The surface this nanobody covered on its target, pyridoxamine 5'-phosphate oxidase (possibly a single domain of it), took in one face of a helix near the N-terminus, an acidic loop and the start of the following strand.

Target sequence: MPTDTFRAIELLGRIPYGRVSASRRALPFTTVTRHLVLDDGRLMLRLHRGYDYHRALDGSVVAYEADNVNSGAADTWSVQFTGTARVAAPAAAERERFGATPRLADGEPFDPVFLRIEPEFVTLHWLTEVPAHHLAHSA

Starting nanobody: QVQLVESGGGLVRTGGSLRLSCAASGSTSNIFATKWYRQAPGLQREWIATITRFGSTEYASSVEGRFTGSRENEETVYLYLNNLEPEDTAVYYCEVRLLFSREAYWGQGTQVTVSS

Here is the predicted structure of the unmutated complex.
């Protein structure tokens, strides 16, 4: 099935969060990140520096995923891609678009660090025409 | 490579309206976003609107409510300028950004002049 890369990247721009996955010492990990879709379709990620994930991500090939499955919509989508992540400072306009940070991360002051990724092998999936029984309350 | 031509500028009175167009040619299938800017004499270029490939729009606060952007197709985007004021006098430029490209492509600009 062909993937509409333009549609997928635009959908990523409609939501603020996704999940980045990589390997550290041969073990996979996944963490939630705030993201922006830049004006050329690349992504910028914002993480808390104190979690130290940025060190494993920098220079690594990562997987990224975002979706609307918890939005309450009847039709849901998911987007996934791979790419090399690199620590990068956002431009001033990009920093403004990220908006305010959380105040705390696990009780510590939030300390932002940013990564940039160019999406490759972008895949978009839809679940549509979902039968009503999946939306019903349990009896 | 993408080449851009803006058109639709001109002289209008305060309160008037214009429709600007941004026509792209060349490798247009990769256009991800088209952005409008303006530059008054002696001032820096000011971003005013962005229109995405699928028609989503964003506006600078200085023009929101008065200007409307729309995408006709892969090659052509319009900017409708309504309720124009003398302060809107400027050269209006479009810029296109291609998907995953570091390059930005600009047109030559179209002059808008608003008289009292």
């Amino acid at each position: 099935m062909p993937t509409d890369t333009f549609r997928a990247i635009e959908l990523l721009g409609r939501i603020p969060y996704g999940r980045v996955s990589a390997s550290r010492r041969a073990l996979p990990f996944t963490t939630v990140t705030r993201h922006l879709v830049l004006d050329d379709g690349r992504l910028m990620l914002r993480l808390h520096r104190g979690y130290d994930y940025h060190r494993a991500l920098d220079g690594s090939v990562v997987a990224y995923e975002a979706d609307n499955v918890n939005s309450g919509a009847a039709d849901t989508w998911s987007v996934q891609f791979t790419g090399t992540a690199r620590v990068a400072a956002p431009a001033a306009a990009e920093r403004e678009r990220f908006g305010a940070t959380p105040r705390l991360a696990d009780g510590e002051p939030f300390d932002p660090v940013f990564l940039r990724i160019e999406p490759e092998f972008v895949t978009l999936h839809w679940l549509t025409e979902v039968p009503a029984h999946h939306l019903a309350h349990s009896a | 490579q993408v080449q851009l031509v803006e058109s639709g500028g001109g002289l209008v009175r305060t309160g008037g309206s214009l429709r600007l167009s941004c026509a792209a040619s060349g490798s247009t299938s990769n256009i991800f976003a088209t952005k409008w800017y303006r530059q008054a004499p002696g001032l820096q270029r000011e971003w005013i609107a962005t229109i995405t490939r699928f028609g989503s729009t964003e506006y600078a606060s200085s023009v929101e409510g008065r200007f409307t952007g729309s995408r006709e197709n892969e090659e052509t985007v319009y900017l409708y300028l309504n309720n124009l004021e003398p302060e809107d006098t400027a050269v209006y430029y479009c810029e296109v950004r291609l998907l995953f490209s570091r390059e930005a492509y600009w047109g030559q600009g179209t002059q808008v002049t608003v008289s009292s």

Numbering runs sequentially along each chain, with no antibody scheme. All structures and effects here were computed, by comparing predicted interfaces, and none was measured. Each round tested a mutation on the best design so far, the incumbent.

Round 1 tried p.Asn30Ser in CDR1, where the asparagine only grazed target Phe6. Relative to the starting design, the mutant was predicted to be a roughly equivalent binder, and it was not kept. Serine grazed Phe6 too, so the amide probably contributed little.

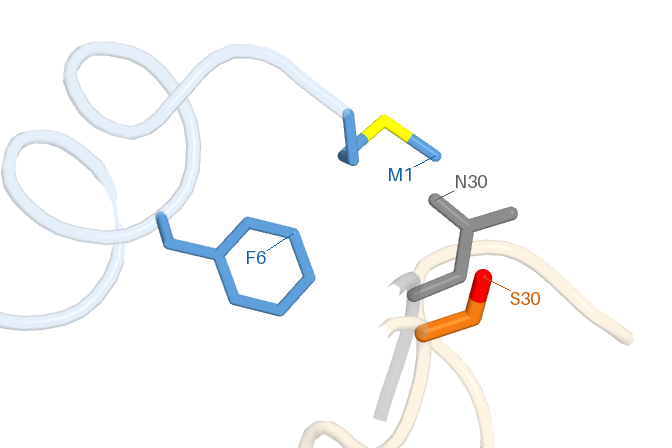
Close-up of p.Asn30Ser, with the old side chain in gray, the new one in orange and target Met1 and Phe6 in blue. These views use one predicted model apiece and draw its polar contacts as dashes; the text follows the consensus of the predictions, so the two can differ.

Round 2 tried p.Ser56Asp in CDR2, where the serine hydrogen-bonded to target Glu10. The mutant was expected to bind less avidly than the incumbent. Aspartate formed a salt bridge with target Arg14 but also sat close to Glu10. Trading a hydrogen bond for repulsion between carboxylates probably cost more than the bridge returned.

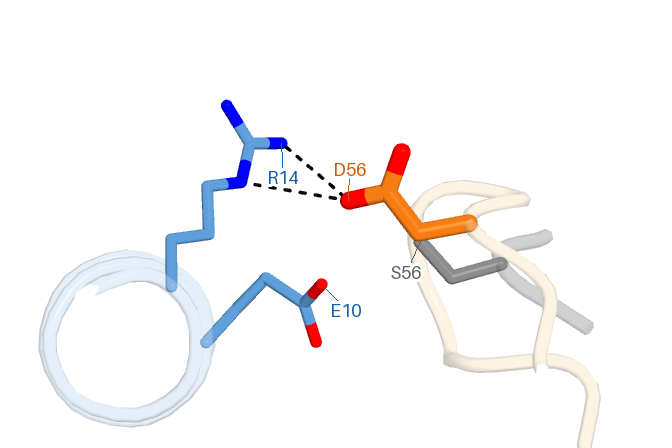
The p.Ser56Asp site with target Glu10 and Arg14.

Round 3 tried p.Arg102Asp in CDR3, where the arginine lay near the like charge of target Arg42. The modelled hold on the target tightened, and this became the incumbent. Aspartate formed a salt bridge with Arg42. Turning repulsion into attraction apparently outweighed having target Asp40 nearby.

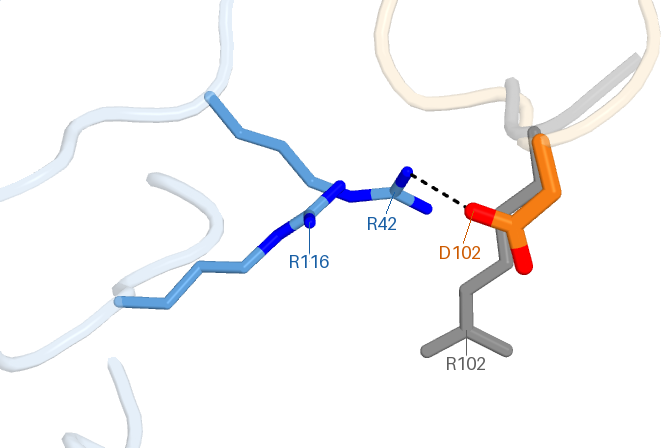
The p.Arg102Asp site with target Arg42 and Arg116.

Round 4 tried p.Phe32Met in CDR1, where the ring lay against target Phe6, Ile9, Val37, Asp39, Asp40 and Gly41. Compared with the incumbent, it produced tighter predicted binding and was carried forward. Methionine touched only Phe6 and Asp40, while binder Phe54 lost target Arg7 and binder Ser56 lost its hydrogen bond to Glu10. Those losses do not explain a gain, though a flexible side chain may have fitted more comfortably.

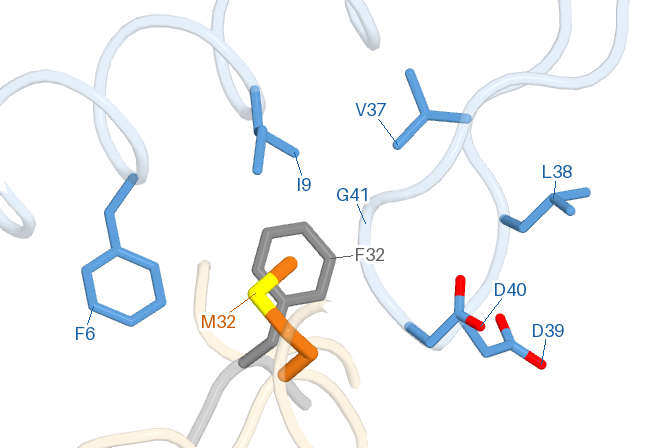
The p.Phe32Met site with target Phe6, Ile9 and the stretch from Val37 to Gly41.

Round 5 tried p.Met32Thr, replacing the methionine that rested on target Phe6 and Asp40. The predicted result was a setback. Threonine kept Phe6 and hydrogen-bonded to the backbone of target Asp39. Binder Thr52 and Ser56 also gained hydrogen bonds to target Glu10, and binder Phe54 regained Arg7. Despite those additions, a short, branched, polar residue may have filled the space less well than methionine.

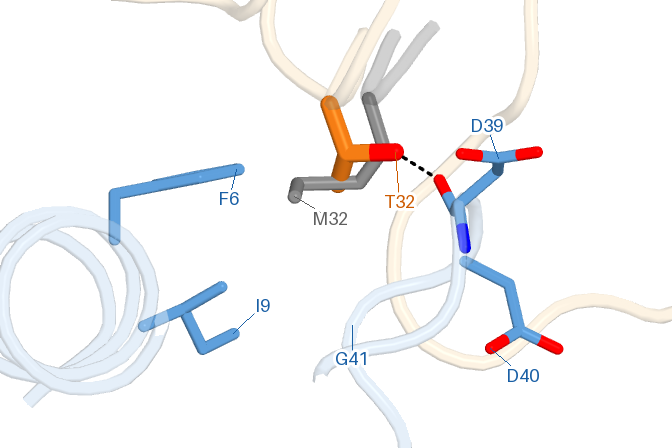
The p.Met32Thr site with target Phe6, Ile9, Asp39, Asp40 and Gly41.

Round 6 tried p.Leu99Asn in CDR3, where the leucine leaned on target Phe6. This made a far poorer predicted binder than the incumbent. The nanobody could no longer be placed reliably, so no new contacts could be read. A polar amide was probably a bad substitute for hydrocarbon beside an aromatic ring.

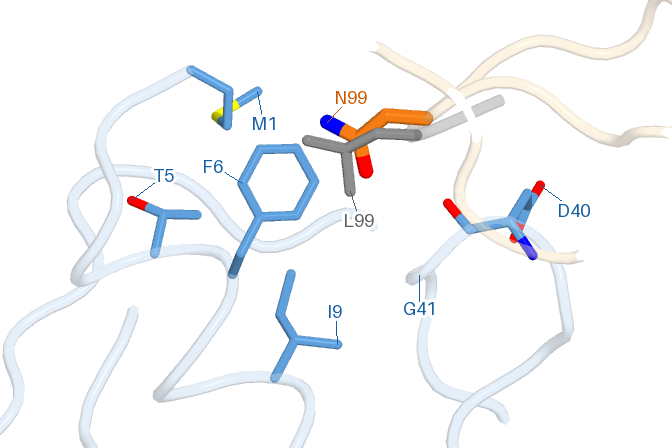
The p.Leu99Asn site with target residues including Thr5, Phe6 and Ile9.

Round 7 tried p.Glu58Ala in CDR2, where the incumbent's glutamate lay against the target's Arg97 in a salt bridge. The mutant was expected to bind about as avidly, so the glutamate stayed. Alanine made no lasting contact, suggesting the bridge was worth little, as is common for ion pairs exposed to water.

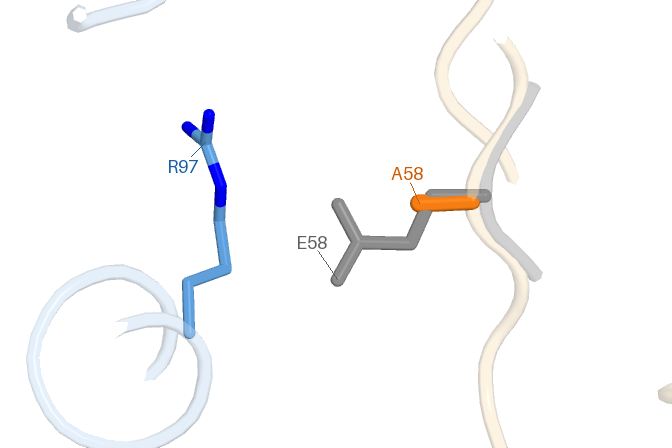
The p.Glu58Ala site with target Arg97.

Round 8 tried p.Leu99Pro, again replacing the leucine against target Phe6. The predicted hold loosened drastically, and no trustworthy binding arrangement emerged. Proline lacks leucine's reach and restricts the backbone, so it may have both uncovered Phe6 and distorted CDR3.

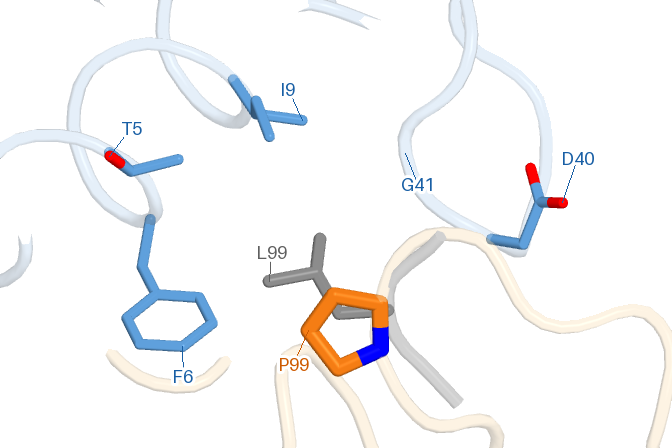
The p.Leu99Pro site with target Thr5, Phe6, Ile9, Asp40 and Gly41.

Round 9 tried p.Leu98Gly in CDR3, where the leucine only brushed target Asp40. It produced far looser predicted binding than the incumbent. Glycine still brushed Asp40, while binder Met32 lost that residue and binder Phe54 picked up target Arg7. Such small shifts hardly explain the drop, so the leucine may have been supporting the loop from within the nanobody.

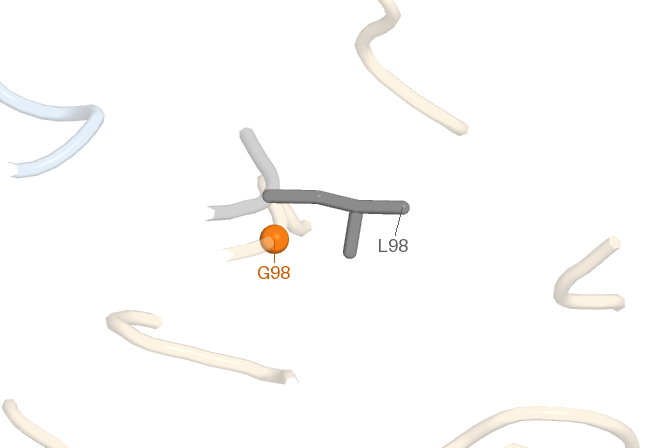
The p.Leu98Gly site, with no target residue near enough to draw.

Round 10 tried p.Ser29Arg in CDR1, where the serine had only glancing contact with target Phe6. The prediction came out about neutral, and the incumbent stood. Arginine engaged Phe6 no more than serine had, and its charge apparently found no partner.

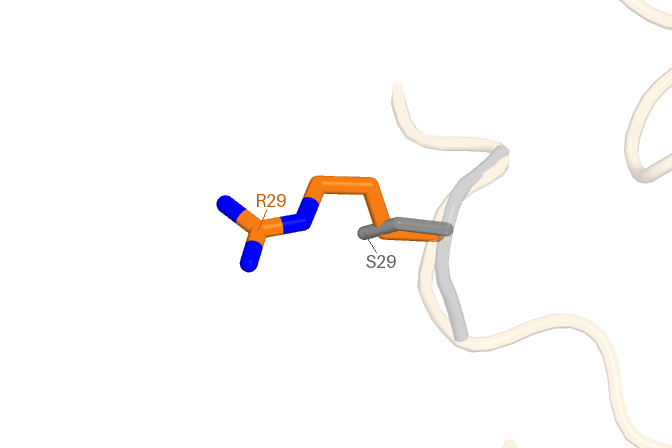
The p.Ser29Arg site, with no target residue in drawing range.

Round 11 tried p.Thr52Asn in CDR2, where the threonine had no consistent contact with the target. The mutant was a better predicted binder and became the incumbent. Asparagine had no consistent contact either, which left the gain unexplained. An effect on the shape of CDR2 was one possibility.

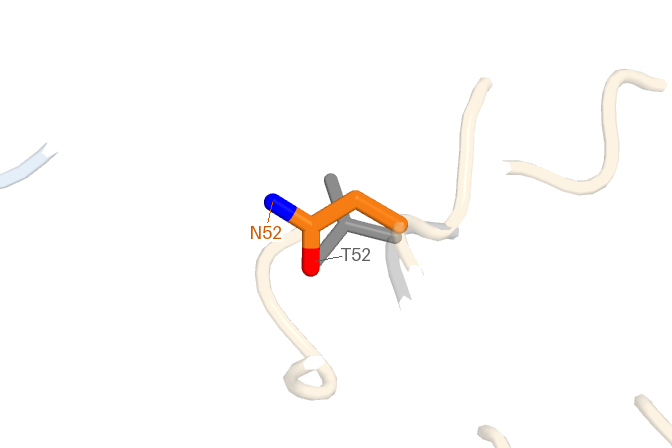
The p.Thr52Asn site, with no target residue close enough to show.

Round 12 tried p.Ala33Gly in CDR1, where the methyl group sat against target Asp39. The mutant was expected to bind far less avidly than the incumbent. Glycine lost that contact, and the binder's Arg97 lost both its packing on Asp39 and its salt bridge with target Asp40. The alanine probably helped seat the acidic loop against the nanobody.

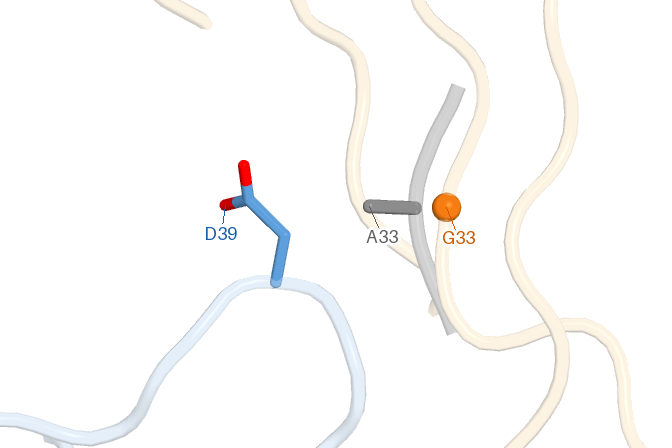
The p.Ala33Gly site with target Asp39.

Round 13 tried p.Leu98Ala, returning to the leucine that skimmed target Asp40. The modelled hold loosened sharply. Alanine still skimmed Asp40, but binder Arg97 lost its salt bridge to it. Since alanine and glycine both fared badly, the likely need was for leucine's bulk to position its CDR3 neighbors.

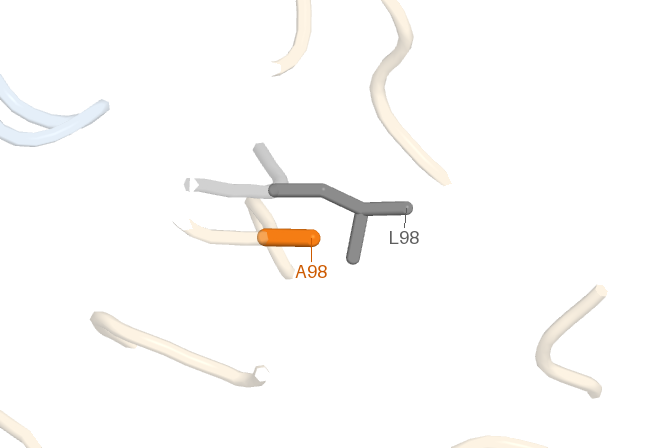
The p.Leu98Ala site, with no target residue near enough to draw.

Round 14 tried p.Phe54Gly in CDR2, where the ring covered target Phe6, Ile9 and Glu10. Compared with the incumbent, it produced much looser predicted binding. Glycine kept no stable contact, presumably leaving this largely hydrophobic part of the helix uncovered.

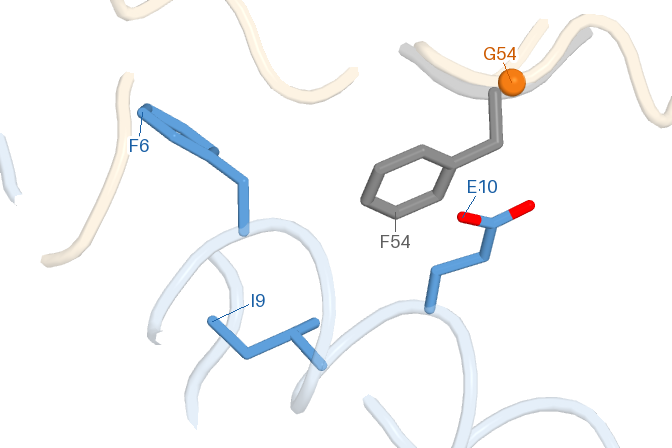
The p.Phe54Gly site with target Phe6, Ile9 and Glu10.

Round 15 tried p.Phe100Leu in CDR3. The ring nestled among target Thr5, Ile9, Gly41, Arg42, Glu118 and Pro119, while its backbone hydrogen-bonded to Asp40 and Arg42. The predicted result was a major setback. Leucine preserved the hydrogen bonds but packed only against Arg42 and Glu118. Binder Met32 gained target Ile9 and Asp39, and binder Leu99 gained Thr5, but that apparently could not make up for an underfilled pocket.

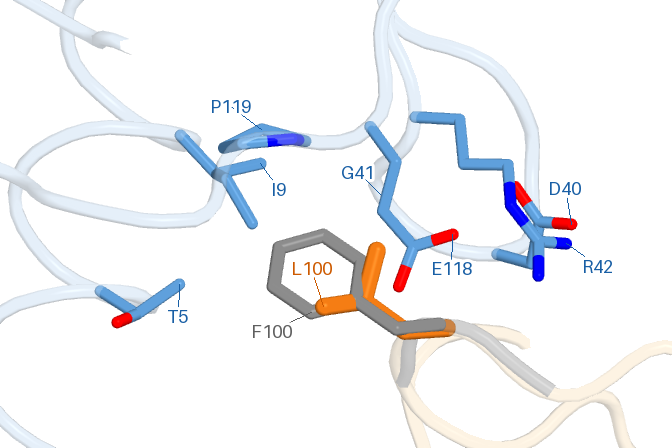
The p.Phe100Leu site with target residues including Thr5, Ile9, Arg42, Glu118 and Pro119.

Round 16 tried p.Leu99His, another replacement for the leucine on target Phe6. It made a poorer predicted binder than the incumbent, though less severely than asparagine or proline had. Histidine still lay against Phe6 and binder Met32 gained target Ile9, but binder Arg97 lost its salt bridge with Asp40. The polar ring probably reproduced only part of leucine's hydrophobic fit.

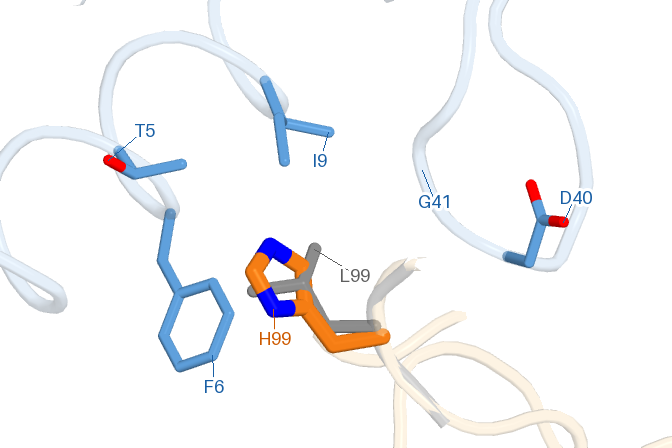
The p.Leu99His site with target Thr5, Phe6, Ile9, Asp40 and Gly41.

Round 17 tried p.Phe100Glu, replacing the ring in the pocket between target Ile9, Arg42 and Pro119. The mutant was expected to bind far less avidly than the incumbent. The backbone hydrogen bonds survived and binder Met32 gained target Ile9, but the glutamate packed only against the like-charged target Glu118. As with leucine, the pocket was probably underfilled, this time with repulsion added.

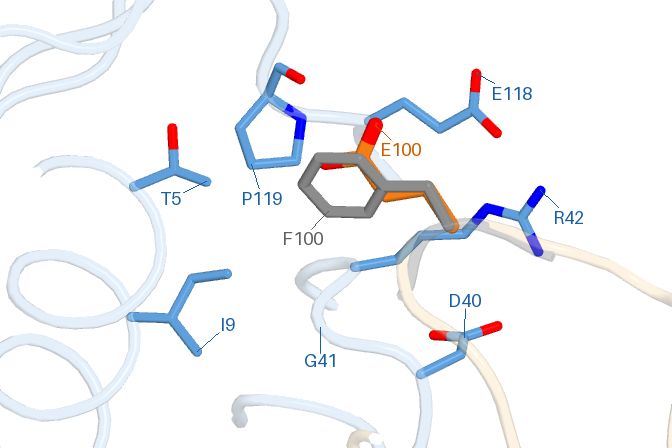
The p.Phe100Glu site with target residues including Ile9, Arg42, Glu118 and Pro119.

The best design overall was the incumbent from round 11, carrying p.Phe32Met + p.Thr52Asn + p.Arg102Asp. It was predicted to bind far better than the starting nanobody, with a confidently modelled interface.

Final nanobody: QVQLVESGGGLVRTGGSLRLSCAASGSTSNIMATKWYRQAPGLQREWIATINRFGSTEYASSVEGRFTGSRENEETVYLYLNNLEPEDTAVYYCEVRLLFSDEAYWGQGTQVTVSS

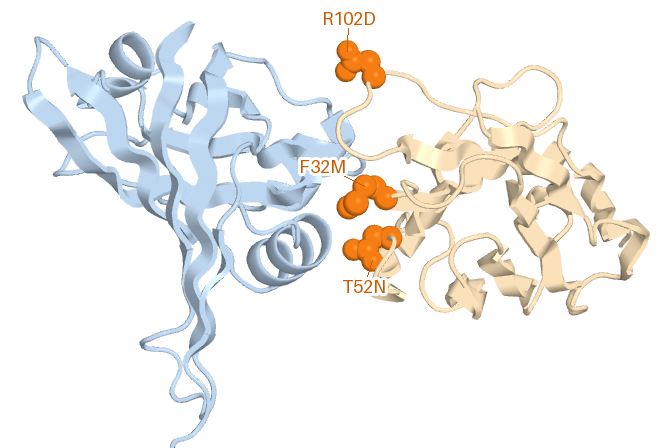
The whole final complex, with the target in pale blue, the binder in pale orange and the side chains that differ from the start as orange spheres.

For this target, the predictions favored hydrophobic cover over the helix at Phe6 and Ile9, supplied by binder Phe54, Leu99 and Met32, with methionine preferred to phenylalanine or threonine. They favored an aromatic ring at binder position 100, filling the pocket beside target Arg42 and Pro119, since backbone hydrogen bonds alone were not enough. Around the acidic loop, the favored arrangement had binder Ala33 against target Asp39, binder Lys35 and Arg97 (neither mutated) paired with Asp39 and Asp40, and binder Asp102 paired with target Arg42. Binder Leu98 and Asn52 were also preferred despite little or no direct contact, while positions 29, 30 and 58 tolerated the substitutions tried.

The changes to avoid, by these predictions, were shrinking binder positions 33, 54, 98 or 100, putting a polar residue or proline at 99, and placing a carboxylate beside target Glu10 or Glu118 or a positive charge beside target Arg42.